The target is DCF89_09415, a UPF0102 family protein from Flavobacteriales. The site spans a helical face and the strand beside it, together with the loop that leads into that strand.

Target sequence: MTRKSAHIAIGRKGEIIALEHLRRQGHEILTTNWRHGKGELDIVSTMDQFIIITEVKTRSDSKYGEPHEDVDNRKQELLEETAEAYVNENCIDLELRFDIISITLQPQLLIDHIEDAF

The binder is a nanobody of 124 residues, with this starting sequence: EVQLVESGGGLVQPGGSLRLSCAASGRTDDILAMGWYRQAPGKGRELVAGIVVVVDEKGYADSVKGRFTISRDNAKNTLYLQMNSLRPEDTAVYYCAFLRGLGGTVTWNDPDYWGQGTLVTVSS

This is the structural model for those sequences.
Amino acid sequence: MTRKSAHIAIGRKGEIIALEHLRRQGHEILTTNWRHGKGELDIVSTMDQFIIITEVKTRSDSKYGEPHEDVDNRKQELLEETAEAYVNENCIDLELRFDIISITLQPQLLIDHIEDAF
Amino acid sequence: EVQLVESGGGLVQPGGSLRLSCAASGRTDDILAMGWYRQAPGKGRELVAGIVVVVDEKGYADSVKGRFTISRDNAKNTLYLQMNSLRPEDTAVYYCAFLRGLGGTVTWNDPDYWGQGTLVTVSS
Repeated sequence: MTRKSAHIAIGRKGEIIALEHLRRQGHEILTTNWRHGKGELDIVSTMDQFIIITEVKTRSDSKYGEPHEDVDNRKQELLEETAEAYVNENCIDLELRFDIISITLQPQLLIDHIEDAF
Repeated sequence: EVQLVESGGGLVQPGGSLRLSCAASGRTDDILAMGWYRQAPGKGRELVAGIVVVVDEKGYADSVKGRFTISRDNAKNTLYLQMNSLRPEDTAVYYCAFLRGLGGTVTWNDPDYWGQGTLVTVSS
């Protein structure tokens, strides 16, 4: 039996790297892939009296020339609504912060963490 | 603190093989990525192969893909580069580098630890 024969989807690899990055920065991970209505929060963590919602963008290869993807206004509004639902459901009275982590795996690892992105 | 020492370089004929080793000492349990770089005479240092530790993701420069294999042992204190089908253009000083990755932007452009290098010469 070998773990090397199991495929890990590119997005799952990105999530693993993002979680490791956040833990190294001092975040405590509360939950991942939390859903409410039409919204989903990729990573929910806490640090420095914030609840931090992190959106993870993963690209397998920079050779495809894919442009940097921002979170548009409709997505931002949905994330804000979903995050409010999260803190209300869990009775949390901490300020929200929204981060973006962009990860490129090939040909070289690149992590770009934008704190307080919107 | 991490110290890196490369070995295994030397003179080899075209088509030959070499295996480079990078012995690491110190605390390596918080290392995000490990890699091999090379610097040919008169050129800049370039990444040849790397491993992202937490997901065991390996990447190679196009010029060595299919010929070089990066690996590490179970103890995670030694990094290897198996170099097969060597060509004269592979002649360079090869460096081992480790990336701790504590900043907001993490790239292979600025590794945190470097070895002193080992010379590989591919010539008839």

Numbering runs sequentially along each chain and follows no antibody scheme. Every structure here is a prediction, and every statement about binding is inferred from those structures without any measurement.

The target's helical face runs from K13 to Q25, its loop from L105 to L109, and its strand from L110 to H113. In the starting design, the binder's CDR1 sits by target R24, while CDR2 covers target K13, I16 and I17 and reaches Q106. CDR3 passes target R24 and Q25, then runs along the strand toward the loop. All mutations are in the binder.

The first variant is V106->L in CDR3. The valine forms a backbone hydrogen bond with the backbone of target I111 and also rests against that residue. Predicted binding is much weaker, and the leucine variant cannot be placed reliably on the target. With no trustworthy structure, the cause is uncertain. Valine branches at its beta carbon and favors an extended backbone, so the longer leucine may crowd the site or support the strand pairing less well.

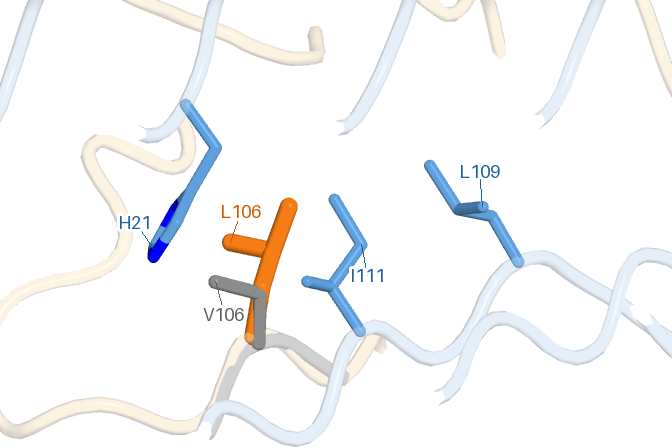
V106->L with target H21, L109 and I111; in the close-ups the old side chain is gray, the new one orange and the target's residues blue. Dashes in these pictures mark polar contacts in a single prediction; a bond that most other predictions lack is treated as absent in the text.

D30->R reverses a charge in CDR1, where the aspartate has a backbone hydrogen bond to target R24. Predicted binding is essentially unchanged, so the starting design stays in place. The arginine keeps that bond, and binder G101 gains a backbone hydrogen bond to target Q25. One might expect a penalty for putting arginine near arginine, but this position appears to work through its main chain.

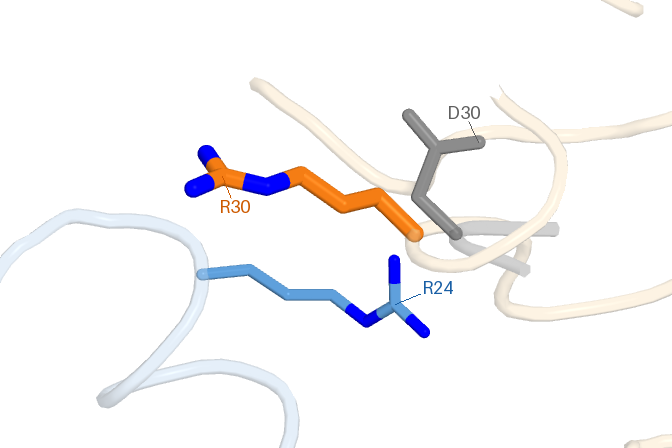
D30->R with target R24.

In CDR2, K58->R replaces a lysine whose backbone hydrogen-bonds to target Q106. This leaves predicted binding about where it was, and the lysine stays. The arginine makes the same bond, as one would expect when the charge is conserved and the contact does not use the side chain.

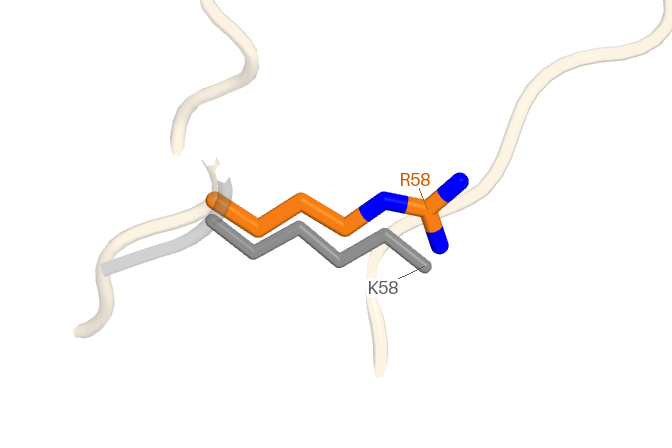
K58->R, with no target residue near enough to be drawn.

W108->Y changes the CDR3 tryptophan that lies against target Q108 and L109. Predicted binding is stronger, and this becomes the best design so far. The tyrosine lies against the same residues, so the contacts alone do not explain the gain. Its smaller ring may fit the loop more comfortably while still offering a flat aromatic face.

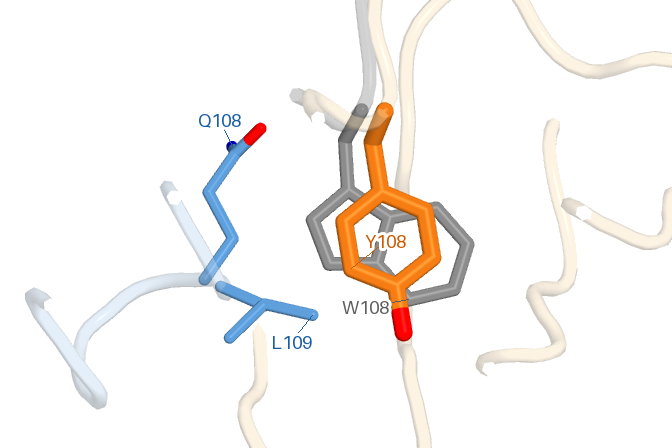
W108->Y with target Q108 and L109.

With Y108 carried forward, G103->L adds a side chain to a CDR3 glycine that only grazes target H21 and Q25. The result is much weaker predicted binding. The leucine makes a backbone hydrogen bond to target Q25, but binder T107 loses its packing against target L110. Glycine can adopt backbone angles that other residues find costly, and CDR3 may need that freedom here as it turns from the helix toward the strand.

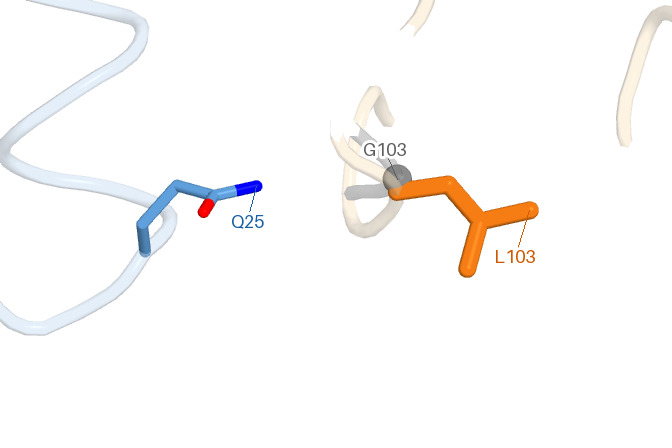
G103->L with target Q25.

T107->N replaces the CDR3 threonine that rests on target L110. Relative to the best design so far, predicted binding is far weaker. The asparagine finds no consistent contact with the target, and binder T105 loses its hydrogen bond to target D112. Asparagine lacks threonine's methyl group and beta branch, so it probably suits both the neighboring leucine and the extended backbone less well.

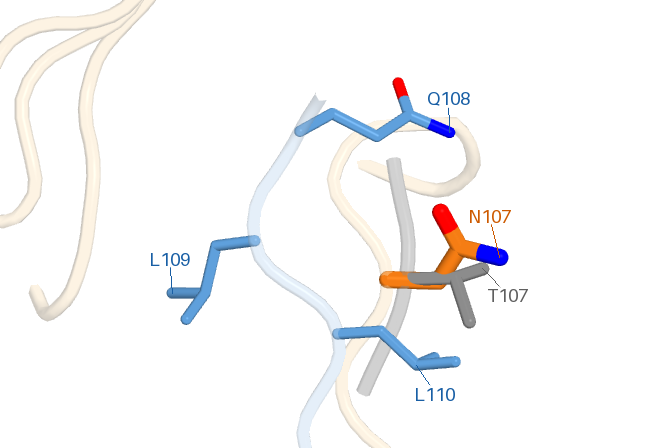
T107->N with target Q108, L109 and L110.

T107->Y puts an aromatic ring in place of that same threonine and its contact with target L110. Here too, predicted binding is much weaker. The binder shifts, leaving the tyrosine only brushing target I111 and D112. Framework residues Y37 and L47 pick up contacts with target Q108 and P107, but binder L102, G104 and T105 lose their hydrogen bonds to target Q25, H113 and D112, respectively. Since both a small amide and a large ring do poorly, threonine's compact, branched shape is probably what keeps this stretch aligned.

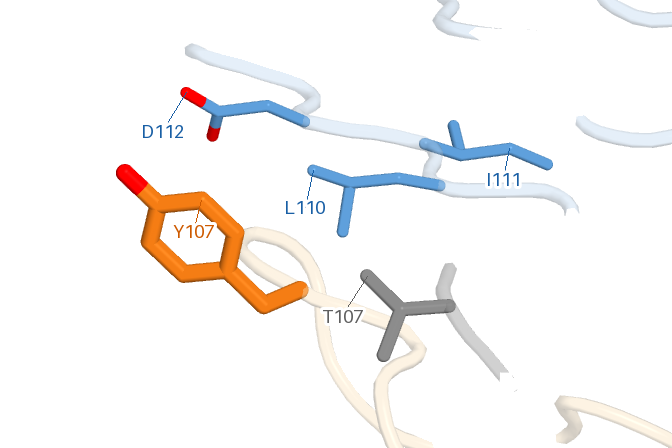
T107->Y with target L110, I111 and D112, the old binder superposed on the new pose.

Earlier in CDR3, R100->F replaces an arginine whose backbone hydrogen-bonds to target R24. Predicted binding is weaker. The phenylalanine has only a glancing contact with R24, and binder T107 comes away from target L110. Although the lost bond belongs to the main chain, a rigid hydrophobic ring may change how the loop sits. Removing a positive charge near the target's arginine brings no net benefit in this case.

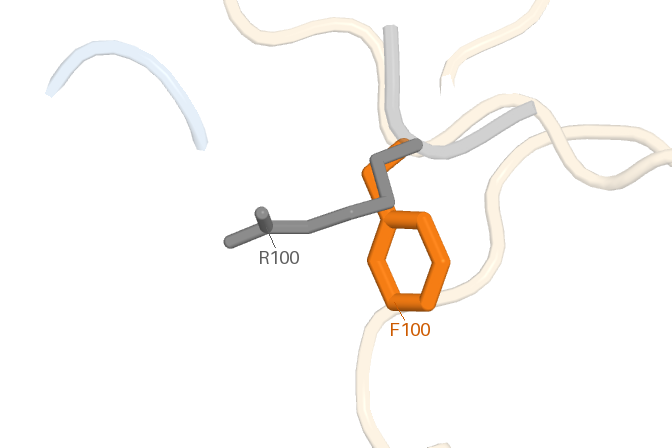
R100->F, with no target residue within drawing range.

D30->Q puts a neutral amide at the CDR1 aspartate whose backbone bonds to target R24. There is no appreciable change in predicted binding, and the aspartate is retained. The glutamine preserves the bond, so negative, positive and neutral side chains all serve here. Binder T107 again loses its contact with target L110, this time at no evident cost, which suggests that this loss alone does not account for the earlier drops.

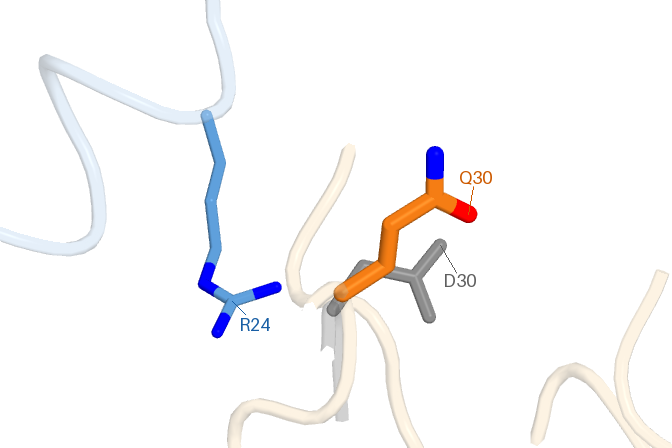
D30->Q with target R24.

Next door, I31->D changes an isoleucine that also has a backbone hydrogen bond to target R24. The variant has weaker predicted binding than the best design so far. The aspartate loses the bond and barely reaches R24, although binder G103 gains a backbone hydrogen bond to target Q25. Placing an acid near an arginine does not guarantee a salt bridge. This position probably matters more for the way it shapes the CDR1 backbone.

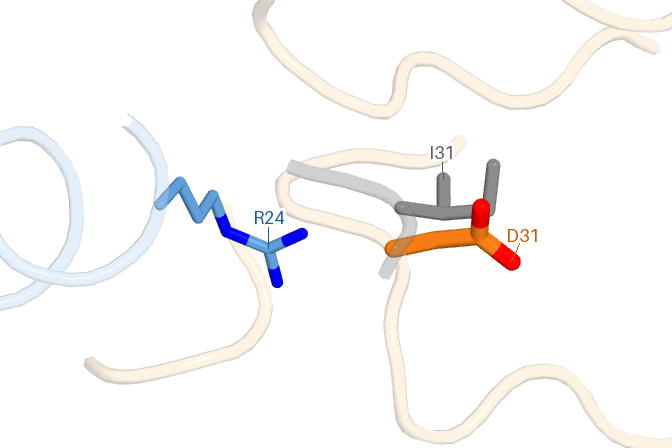
I31->D with target R24.

L32->E introduces a charge at a CDR1 leucine that, in the best design so far, makes light contact with target E20, R24, L109 and I111. Predicted binding is far weaker, and no dependable binding orientation emerges. A plausible reading is that the carboxylate would be partly buried beside hydrophobic residues and repelled by target E20, costs that R24 cannot offset. A residue can touch the target lightly and still be hard to replace.

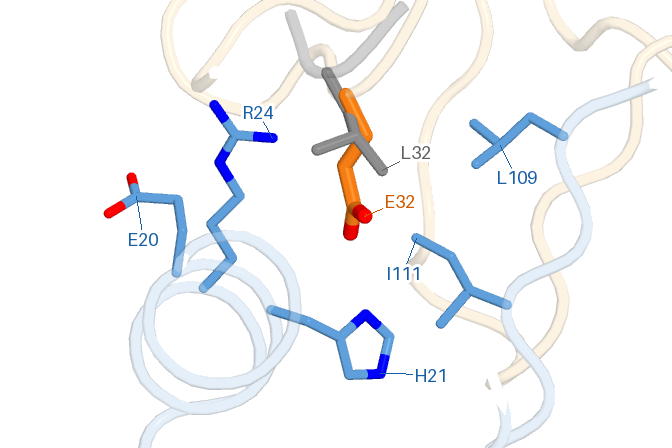
L32->E with target E20, H21, R24, L109 and I111.

Y108->N swaps the tyrosine lying against target Q108 and L109 for a small amide. This gives much weaker predicted binding. The asparagine has no stable contact with the target, and binder G104, T105 and V106 lose their hydrogen bonds to the target strand. The binder settles differently, with its Y37, L47 and N109 meeting target Q108, P107 and L110. Tryptophan and tyrosine both support the original arrangement, so an aromatic ring here probably anchors the end of the paired segment.

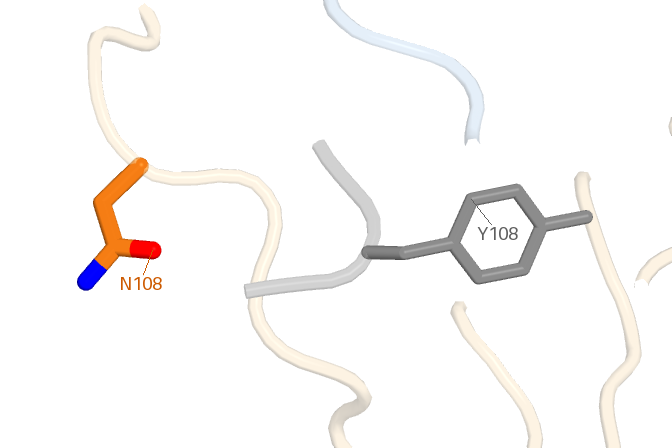
Y108->N with the old binder superposed on the new pose and no target residue close enough to show.

G104->T adds a side chain to the CDR3 glycine that pairs, backbone to backbone, with target H113. Predicted binding is stronger, making this the best design so far. The threonine keeps the hydrogen bond and also packs against H113, while binder R100 gives up its backbone bond to target R24. The likely benefit is a little more contact surface from a residue that prefers strand geometry and is less flexible than glycine.

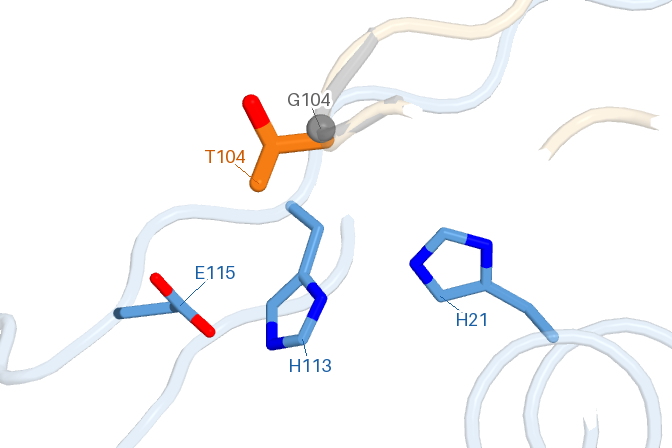
G104->T with target H21, H113 and E115.

On the design carrying T104 and Y108, D29->E lengthens a CDR1 acid that just skims target R24. Predicted binding holds steady, and the mutation is not kept. The glutamate is equally peripheral, so the extra methylene apparently does not bring the charge into a useful position.

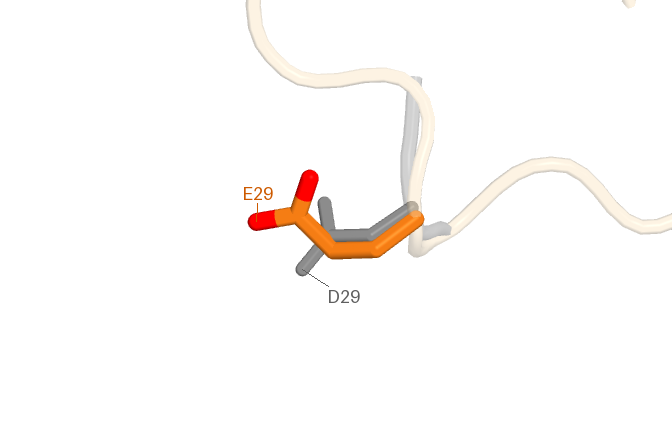
D29->E, with no target residue near enough to appear.

I31->P replaces the CDR1 isoleucine, with its backbone hydrogen bond to target R24, by proline. With stronger predicted binding, this variant takes over as the best design so far. The proline keeps the bond, and binder L32 now packs against target E20. In CDR3, R100 recovers its backbone bond to target R24, and G101 gains one to target H21. Proline may hold CDR1 in a shape that seats both loops against the helix, which would fit with the more flexible aspartate losing the bond at this position.

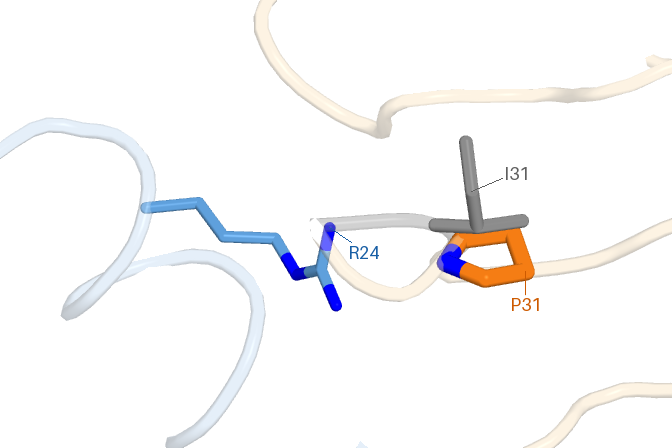
I31->P with target R24.

With P31 included, L102->P changes a CDR3 leucine that lies against target R24 and has a backbone hydrogen bond to target Q25. Predicted binding is weaker, so the leucine stays. The proline retains the bond to Q25 but not the packing on R24. Binder G101 loses its bond to target H21, and binder R100 comes close to the like charge of target R24. The leucine probably covers the aliphatic stretch of that arginine, and proline both removes this cover and constrains the loop.

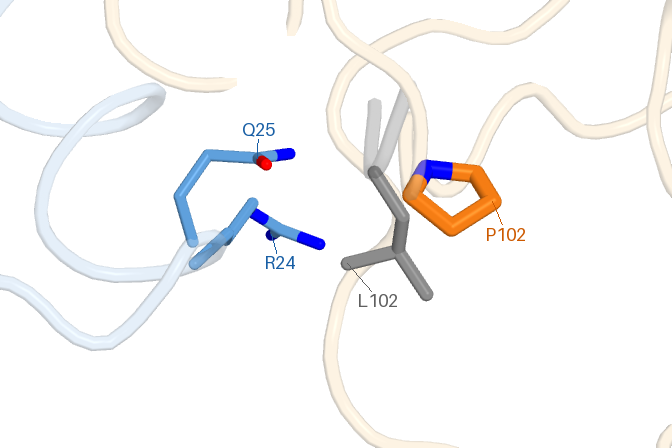
L102->P with target R24 and Q25.

The best design overall carries I31->P, G104->T and W108->Y. Its predicted binding is much stronger than that of the starting design, and its interface is modelled with confidence.

Final sequence: EVQLVESGGGLVQPGGSLRLSCAASGRTDDPLAMGWYRQAPGKGRELVAGIVVVVDEKGYADSVKGRFTISRDNAKNTLYLQMNSLRPEDTAVYYCAFLRGLGTTVTYNDPDYWGQGTLVTVSS

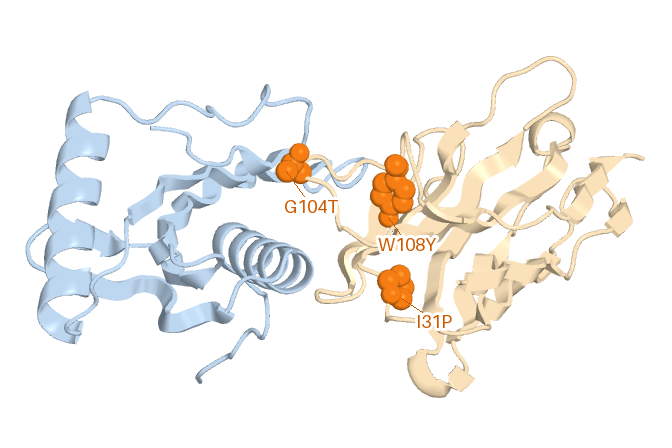
The final complex, with the target in pale blue, the binder in pale orange and the side chains that differ from the start as orange spheres.

For this target, the predictions favor a CDR3 that pairs with the strand from I111 to H113, using compact, beta-branched residues: binder T104, T105, V106 and T107. T104 and V106 supply backbone pairing, and T105 hydrogen-bonds to target D112. T107 seems to matter for its shape, since its contact with target L110 does not persist in the final model. They also favor glycine just before this segment and an aromatic ring just after it, against target Q108 and L109, with tyrosine preferred over tryptophan.

On the helix, the models favor backbone hydrogen bonds to target H21, R24 and Q25, supported by binder P31 and the hydrophobic L32 and L102, with arginine preferred over phenylalanine at 100. In CDR2, V52, V54 and V55 cover the hydrophobic patch around target I16 and I17, and E57 forms a salt bridge with target K13, though none of these was varied. Binder positions 29, 30 and 58 tolerate the substitutions tried. The changes to avoid, by these predictions, are acids at binder positions 31 and 32, proline at 102, leucine at 103 or 106, giving up the branched threonine at 107, and removing the ring at 108.